# Reading a nanobody interface on aralkylamine N-acetyltransferase

Our target is aralkylamine N-acetyltransferase from Drosophilinae: MAKPIADDIVVRQVDVGETEQLMTFLLAHYYPEEPLTAGTHPPEPEAADKEFLLSNVPFGTCFVALHEGRIVAAVVAGPKDSHEPEHMAEEARKYAGGKWGSILHLLSAVETATDVCRRFSVPSCLHVHALGVDPQLRGRNLGGRLMETVAQRGRDLGHQLVSVDCTSVYSARLVQRLGYQLINTLRYVDHLDASGQQVIRPPPPHESVQTFVLHL

Our starting binder is a nanobody of 125 residues: EVQLLESGGGLVQPGGSLRLSCAASGFTISDYFMSWVRQAPGKGPEWVSGIESGTNVTYYARSVKGRFTISRDNSKNTLYLQMNSLRAEDTAVYYCARVKPGYFLRLLKNLPEYRGQGTLVTVSS

Predicted structure:
Amino acid sequence: MAKPIADDIVVRQVDVGETEQLMTFLLAHYYPEEPLTAGTHPPEPEAADKEFLLSNVPFGTCFVALHEGRIVAAVVAGPKDSHEPEHMAEEARKYAGGKWGSILHLLSAVETATDVCRRFSVPSCLHVHALGVDPQLRGRNLGGRLMETVAQRGRDLGHQLVSVDCTSVYSARLVQRLGYQLINTLRYVDHLDASGQQVIRPPPPHESVQTFVLHL
Amino acid sequence: EVQLLESGGGLVQPGGSLRLSCAASGFTISDYFMSWVRQAPGKGPEWVSGIESGTNVTYYARSVKGRFTISRDNSKNTLYLQMNSLRAEDTAVYYCARVKPGYFLRLLKNLPEYRGQGTLVTVSS
């Protein structure tokens, strides 16, 4: 009995002409289950959130997996530098009071605590912002393949570090298997606003955002 | 307080070369992600190239990779774009911009907030 050809999946870089197709995929298979998005209201991501992810495409650090010409997985990554903690805090204040602002409030706290460029004495790193996989294609290790593609792109560019904020238990397990080092954990119940209220309330089983790095 | 001044544009034949310069003042250029952005007549802005703070990690739009080279001279606080093998579709006003990673790049309703006045490159026979 002949084994099926193992790789009917094409992985390639996202082009700037493909941002609508990429966002259509992310709206279907990333945002609805992503814990920060699912843990804030209203359910739909705000325009500024979507624009932020798409702004990474021109770096050539965003990738898709294609099956029969259709996007079935995507990773969005882009560079960050030692100004990122201050920049994130500024953006969180700019968008305060809305869904994106609440997400930035948490991400700003994570970025301030991790400060990976200063912590690891690198001028910049390649940061993974989003990873989504079509559930019908789960079991094919598409998330792992895309994360490894980003790591290789980081090496080719001359980066020394990849970082990721894993908001779900599933993404944390994935990057642990890939040899990423855990450097920070922030439990959602411990992240409070000025009034003492929990900012992000993700559905179970997601309890924390965990920041990982890979040395390249 | 932040100022960026582009120069070096002009008329050039297809296949020719130009070098654009961007003199920065009010900030240290090597502390920021710096970019070139262009806007062709009647079109939206298009990001061309970027260089990271503190390193020589560079990025290029697919349309210019292999033909254009971004660089900076930290002692002169100046950003450069060497443009080789120019084509008619490279005709645009070119802007030097200070951008933030993660919001840099716009697909791209508006020109970057921290940019110069631009320099016109015309590629025509």

Every structure and change in binding we discuss comes from computation, with nothing measured at the bench. Numbering runs sequentially along each chain, without an antibody scheme.

Let's tour the site. The target's Phe59 meets the binder's Phe33, Tyr59 and Phe104, from the loops CDR1, CDR2 and CDR3 respectively. CDR2 also reaches target Pro123, Ser124 and Leu157 through His159, while CDR3 faces the helices carrying target Ser55, His87 and Glu91. From the framework, Trp47 rests on target Pro58, and Arg62 forms a salt bridge with target Asp15.

## CDR1 and CDR2 around the target's Phe59

We begin with p.Phe33Leu/p.Glu52Gln/p.Tyr59Trp, and predicted affinity falls sharply. Originally, binder Phe33 and Tyr59 lie against target Phe59, while binder Glu52 hydrogen-bonds to target Ser124 and His159. The variant has no reliable placement, and we cannot divide the blame among its substitutions.

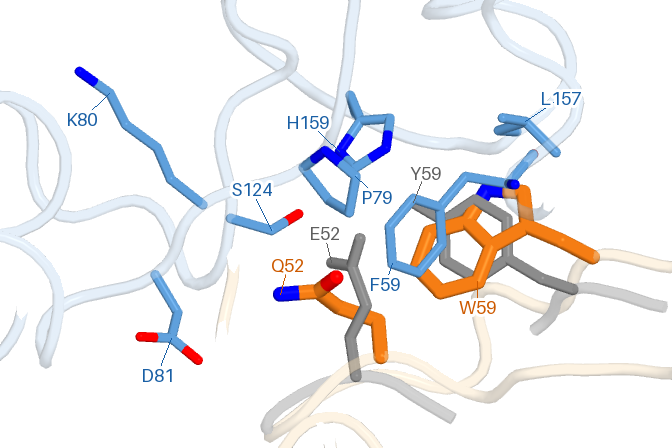
Here are p.Tyr59Trp/p.Glu52Gln near target Phe59, Ser124 and His159, with old side chains gray, new ones orange and target residues blue. These views use one predicted model apiece and draw its polar contacts as dashes; the discussion ignores those that don't recur across predictions.

Back on the starting design, p.Phe33Asn brings a large fall in predicted affinity. A small polar amide replaces the ring that touched target Phe59, and the binder's position becomes uncertain. Presumably asparagine cannot supply the nonpolar surface that this aromatic neighbor favors.

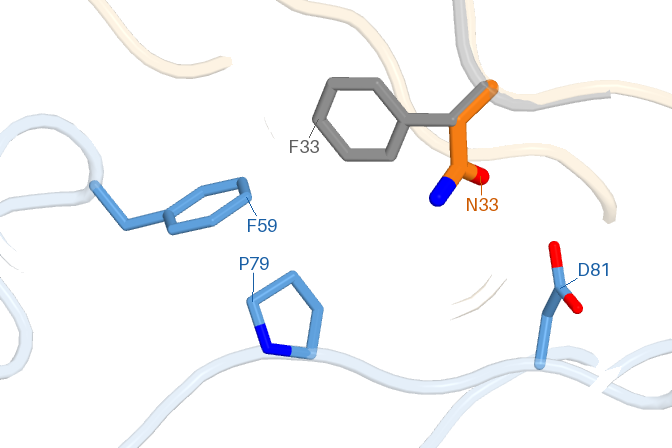
The p.Phe33Asn variant is laid onto the earlier pose beside target Phe59, Pro79 and Asp81.

What about p.Tyr59Trp alone? Predicted affinity falls steeply. The tyrosine nestles among target Phe59, Pro79 and Leu157 and hydrogen-bonds to His159. Tryptophan is larger and lacks the hydroxyl, so either shape or hydrogen bonding may be at fault; without a trustworthy complex, we cannot say which.

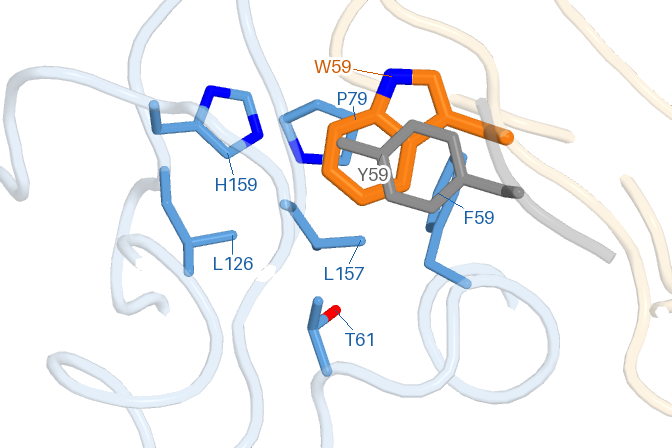
We see p.Tyr59Trp among target Phe59, Pro79, Leu157 and His159.

With p.Gly54Tyr, predicted affinity falls far below the start. This CDR2 glycine only grazes target Pro123, yet the variant cannot be placed with confidence. That contact explains little; perhaps the loop needs glycine's backbone freedom or lacks room for a ring.

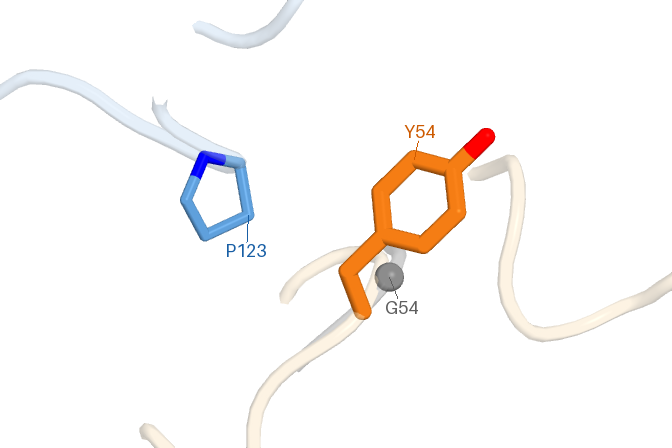
This view shows p.Gly54Tyr beside target Pro123.

## CDR3 and its neighboring loops

Now take p.Arg106Lys: predicted affinity rises. The arginine brushes target Glu51, whereas lysine brushes target Phe52 and Ser55, and binder Tyr103 loses its contact with Phe52. Both side chains are positive, and these contacts offer no clear reason for the gain. We carry Lys106 forward in the best design so far.

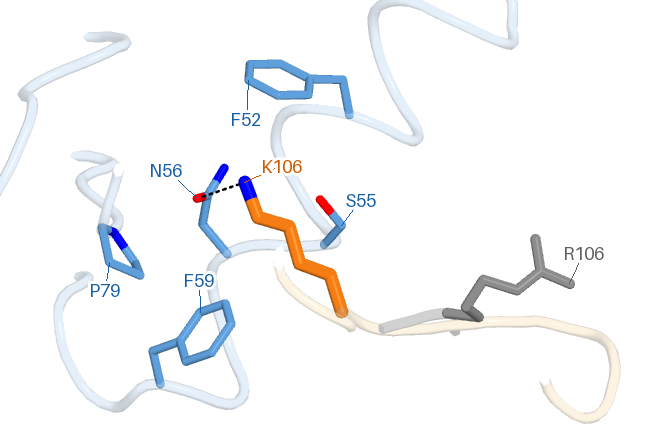
For p.Arg106Lys, the old binder is laid onto the new pose near target Phe52 and Ser55.

On that background, p.Thr58Ala/p.Gly102Pro/p.Leu107Ser makes predicted affinity fall heavily. Binder Thr58 and Leu107 have only glancing contacts, but the backbone of Gly102 now hydrogen-bonds to target His87. No dependable arrangement emerges for the variant. Proline restricts the backbone and removes its amide hydrogen, making it a plausible suspect, though it is not tested alone.

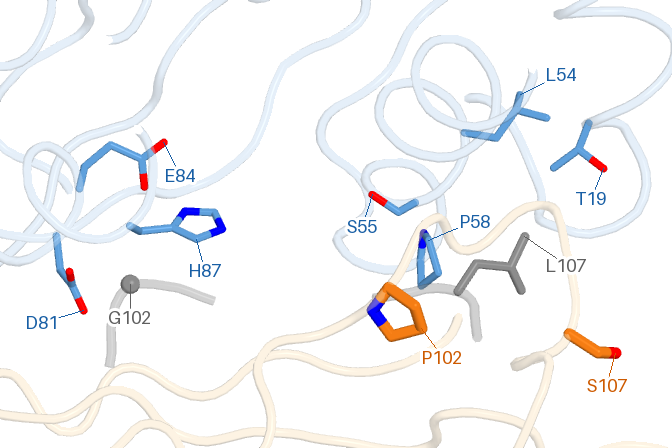
The substitutions p.Gly102Pro/p.Leu107Ser appear on the earlier pose with target Thr19, Leu54 and His87.

Next comes p.Phe33Tyr/p.Glu52Ser/p.Tyr59His, with a large fall in predicted affinity. Both altered rings originally meet target Phe59, and the glutamate hydrogen-bonds to target Ser124. More polar rings and a shorter serine might serve those partners poorly, but the new complex is too uncertain to tell.

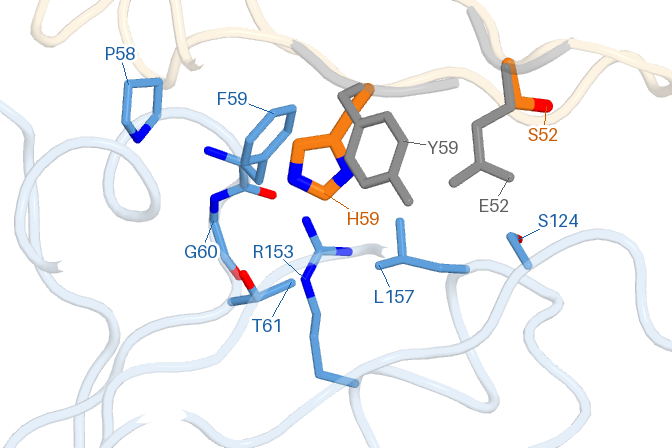
Overlaid on the earlier pose, p.Tyr59His/p.Glu52Ser are shown with target Phe59, Ser124 and Leu157.

For p.Thr55Ala/p.Tyr59Arg/p.Leu105His, predicted affinity also falls a long way. Beforehand, binder Thr55 leans on target Pro123, binder Leu105 skims target Phe59, and binder Tyr59 fills its largely nonpolar niche. A charged arginine could be unwelcome there, although we have neither a credible pose nor that substitution in isolation.

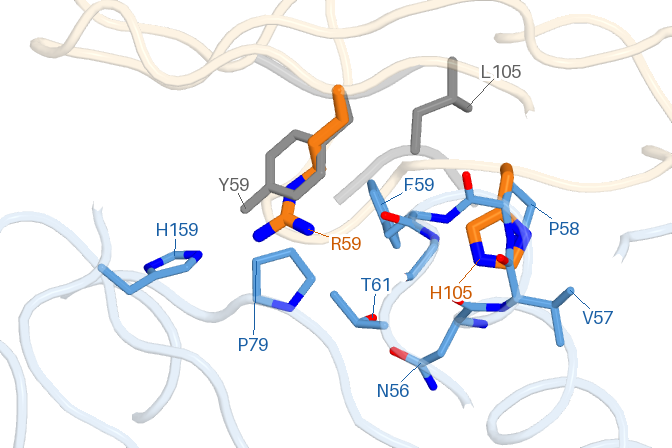
Here p.Tyr59Arg/p.Leu105His are mapped onto the earlier pose near target Phe59, Pro79 and His159.

The variant p.Val57Trp/p.Tyr103Phe/p.Phe104Trp sends predicted affinity sharply down. In the best design so far, Val57 lightly touches target Leu157 and His159, Tyr103 hydrogen-bonds to target Glu91, and Phe104 covers target Phe59 and Pro79 through Asp81. Added bulk or the missing hydroxyl could each matter; the variant's own contacts remain unresolved.

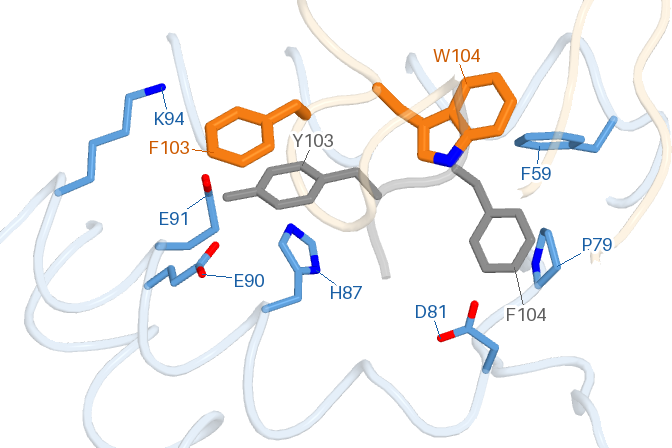
The earlier pose frames p.Phe104Trp/p.Tyr103Phe with target Phe59, Pro79, His87 and Glu91.

With p.Lys100His/p.Tyr103His/p.Phe104Ile, predicted affinity rises greatly. Binder position 100 trades a salt bridge to target Glu90 for hydrogen bonds to Glu84 and His87, and also rests against His87. Binder His103 hydrogen-bonds to target His87 and Glu91, where tyrosine lay against both and bonded to Glu91. Binder Ile104 keeps the contact with target Phe59, gives up Pro79 through Asp81, and meets target Ser55 through both packing and a backbone hydrogen bond.

The pose shifts as well: binder Glu52 gains contact with target Pro79 and a hydrogen bond to His159, and binder Ser53 bonds to target Asp81. Compact histidines, able to donate and accept hydrogen bonds, plausibly suit this polar helix. The gain belongs to the set, and we keep all three substitutions.

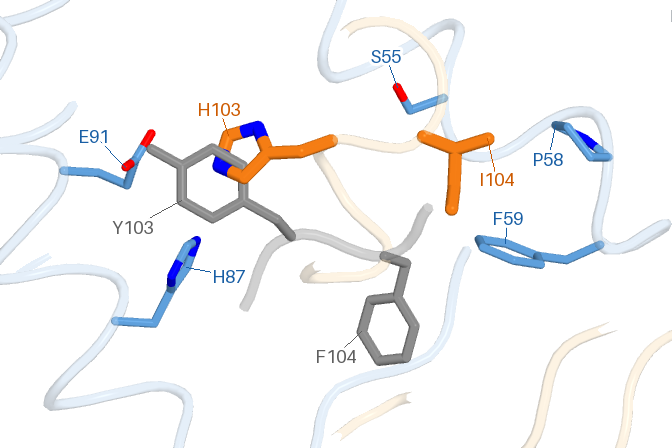
With the old binder laid onto the new pose, p.Phe104Ile/p.Tyr103His appear beside target Ser55, Phe59, His87 and Glu91.

## CDR2 and the target's Leu157 to His159

Adding p.Asp31Asn/p.Thr55Ser/p.Val57Ile raises predicted affinity. Binder Asn31 retains only a faint contact with target His83, where aspartate made a backbone hydrogen bond. Binder Ser55 sits on target Pro123 as threonine did. Binder Ile57 extends valine's contact with target His159 to Leu157 and Gly158. That broader packing is an attractive explanation, though not an isolated one. This becomes the best design so far.

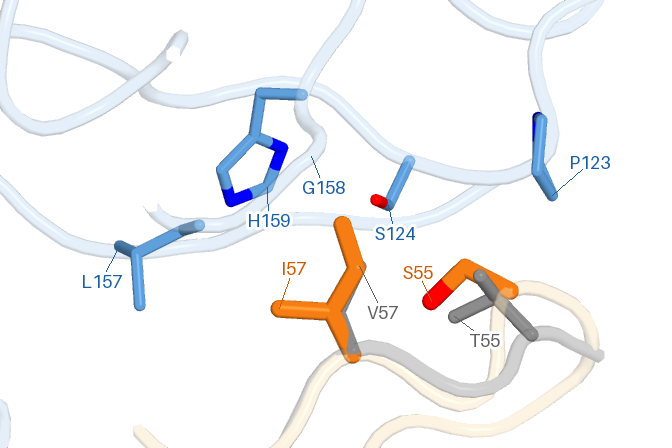
We see p.Val57Ile/p.Thr55Ser alongside target Pro123, Leu157, Gly158 and His159.

Now p.Ile57Ala: predicted affinity falls markedly. Where isoleucine spans target Leu157 through His159, alanine's methyl group scarcely reaches Leu157 and His159. Because this is a single substitution, we have good grounds to infer that filling this space matters.

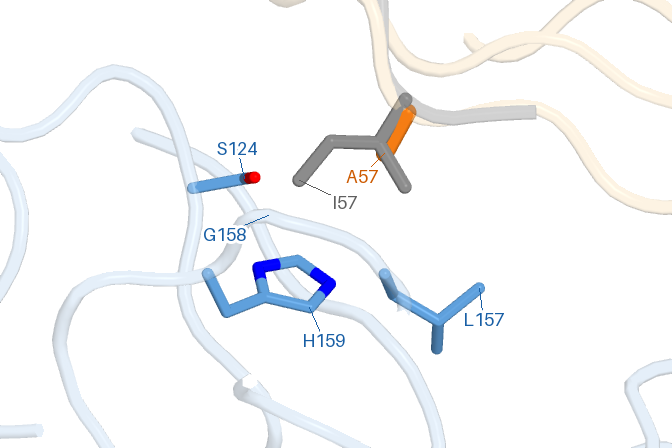
This close-up places p.Ile57Ala by target Leu157, Gly158 and His159.

## CDR3 and CDR1 along the target's helices

Under p.His100Asn/p.Gly102Trp/p.Ile104Tyr, predicted affinity falls. Binder Trp102 gains broad contact with target residues including Phe52, His87 and Met88, and binder Tyr104 adds target Pro58; both keep their backbone bonds to target Ser55. But Asn100 loses histidine's hydrogen bonds and only grazes target His87 and Glu91. Binder Trp47, Glu52 and Pro101 also lose their respective links to target Phe59, His159 and Pro79. Apparently the added packing does not repay those losses.

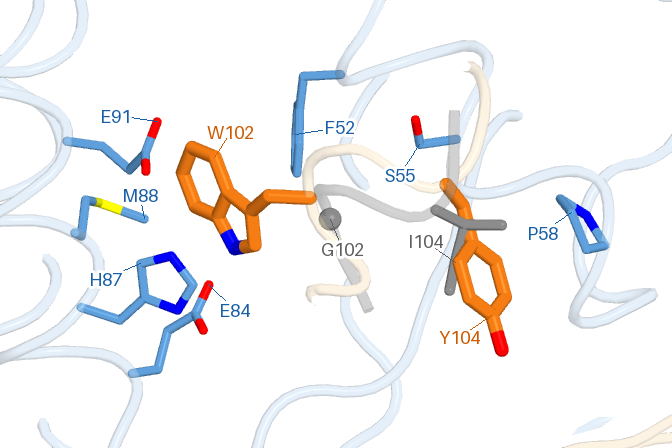
Here p.Gly102Trp/p.Ile104Tyr are drawn with target Phe52, Ser55, Pro58, His87 and Met88.

The reversal p.Asn31Asp leaves predicted affinity essentially unchanged. Either residue makes only marginal contact with target His83. This suggests that charge matters little here, and that the earlier gain came from binder position 55, 57 or both. We retain Asn31.

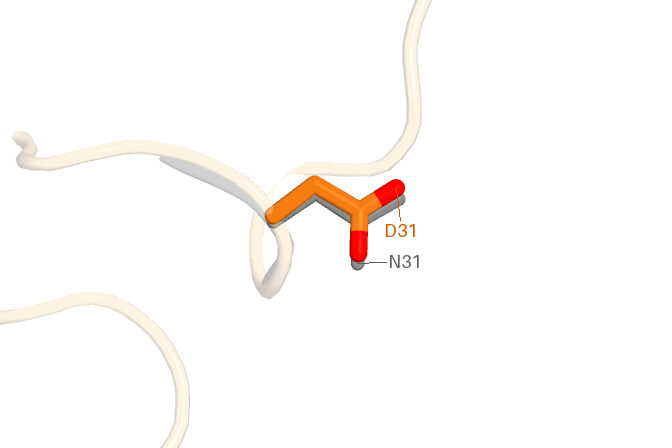
The substitution p.Asn31Asp is shown with no target residue close enough to draw.

After p.Lys106Pro, predicted affinity falls steeply. The lysine sits near target Lys94, a potentially repulsive pairing, while proline just brushes target Glu51 and Ser55. Binder Asn31 gains a backbone bond to target His83, but binder Ile104 loses both its packing and its backbone bond at target Ser55. Proline probably distorts CDR3, outweighing any relief of repulsion.

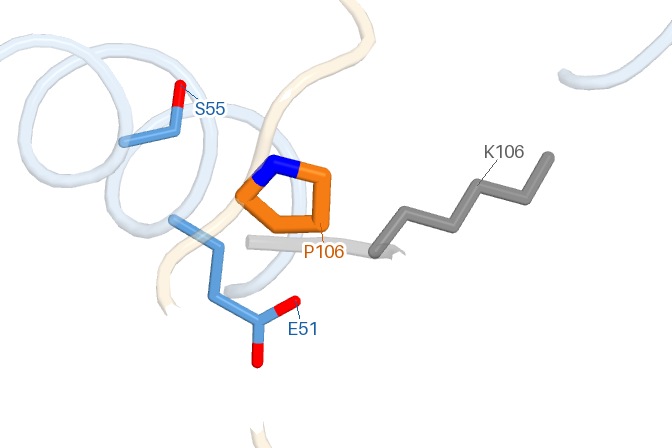
The old binder is superimposed on the new pose to show p.Lys106Pro near target Glu51 and Ser55.

Consider p.His100Lys, for which predicted affinity falls sharply. Histidine's bonds to target Glu84 and His87 disappear, and lysine finds no lasting partner, not even its former one, target Glu90. Binder Trp47, Glu52 and Pro101 lose the same links as in the variant containing Asn100. We can infer that His100 helps seat the wider interface.

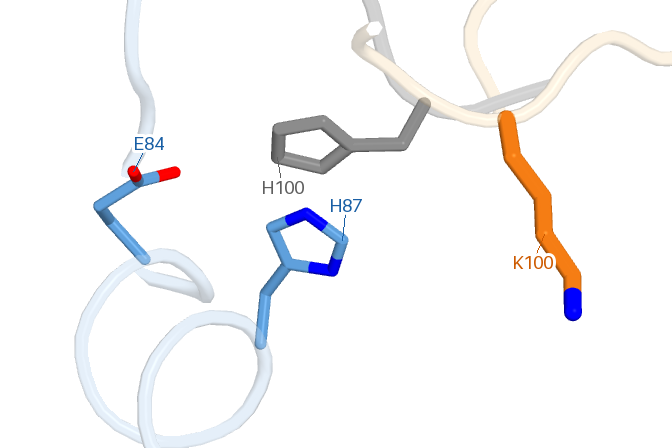
This view shows p.His100Lys with target Glu84 and His87.

## The whole interface

The best design overall carries p.Asp31Asn/p.Thr55Ser/p.Val57Ile/p.Lys100His/p.Tyr103His/p.Phe104Ile/p.Arg106Lys. Its interface is confidently modelled, and its predicted affinity is far above the start.

Here is its sequence: EVQLLESGGGLVQPGGSLRLSCAASGFTISNYFMSWVRQAPGKGPEWVSGIESGSNITYYARSVKGRFTISRDNSKNTLYLQMNSLRAEDTAVYYCARVHPGHILKLLKNLPEYRGQGTLVTVSS

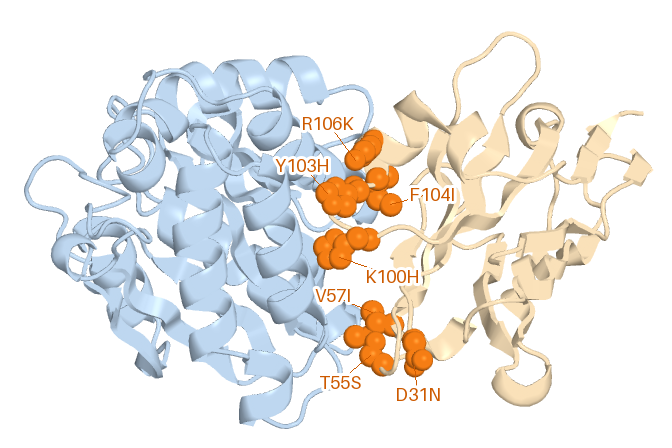
The whole complex shows the target in pale blue and the binder in pale orange, with side chains that differ from the start as orange spheres.

So what does this target want? Around its Phe59 and Leu157, the predictions favor fitted, largely nonpolar binder side chains: phenylalanine at 33, isoleucine at 57 and tyrosine at 59, which also hydrogen-bonds to target His159. Binder Glu52 and Ser53 supply neighboring hydrogen bonds, though neither is tested alone.

Along the target's helices, the predictions favor histidine at binder position 100, facing target Glu84 and His87. Binder His103 and Ile104 are supported as part of a set, with the CDR3 backbone held against target Ser55. Lysine is preferred to arginine at binder position 106, while position 31 accepts asparagine or aspartate.

In the binder, the predictions argue against asparagine at 33, tyrosine in place of Gly54, alanine at 57, tryptophan at 59, lysine at 100 and proline at 106. Overall, they favor a close fit and preserved hydrogen bonds over larger rings.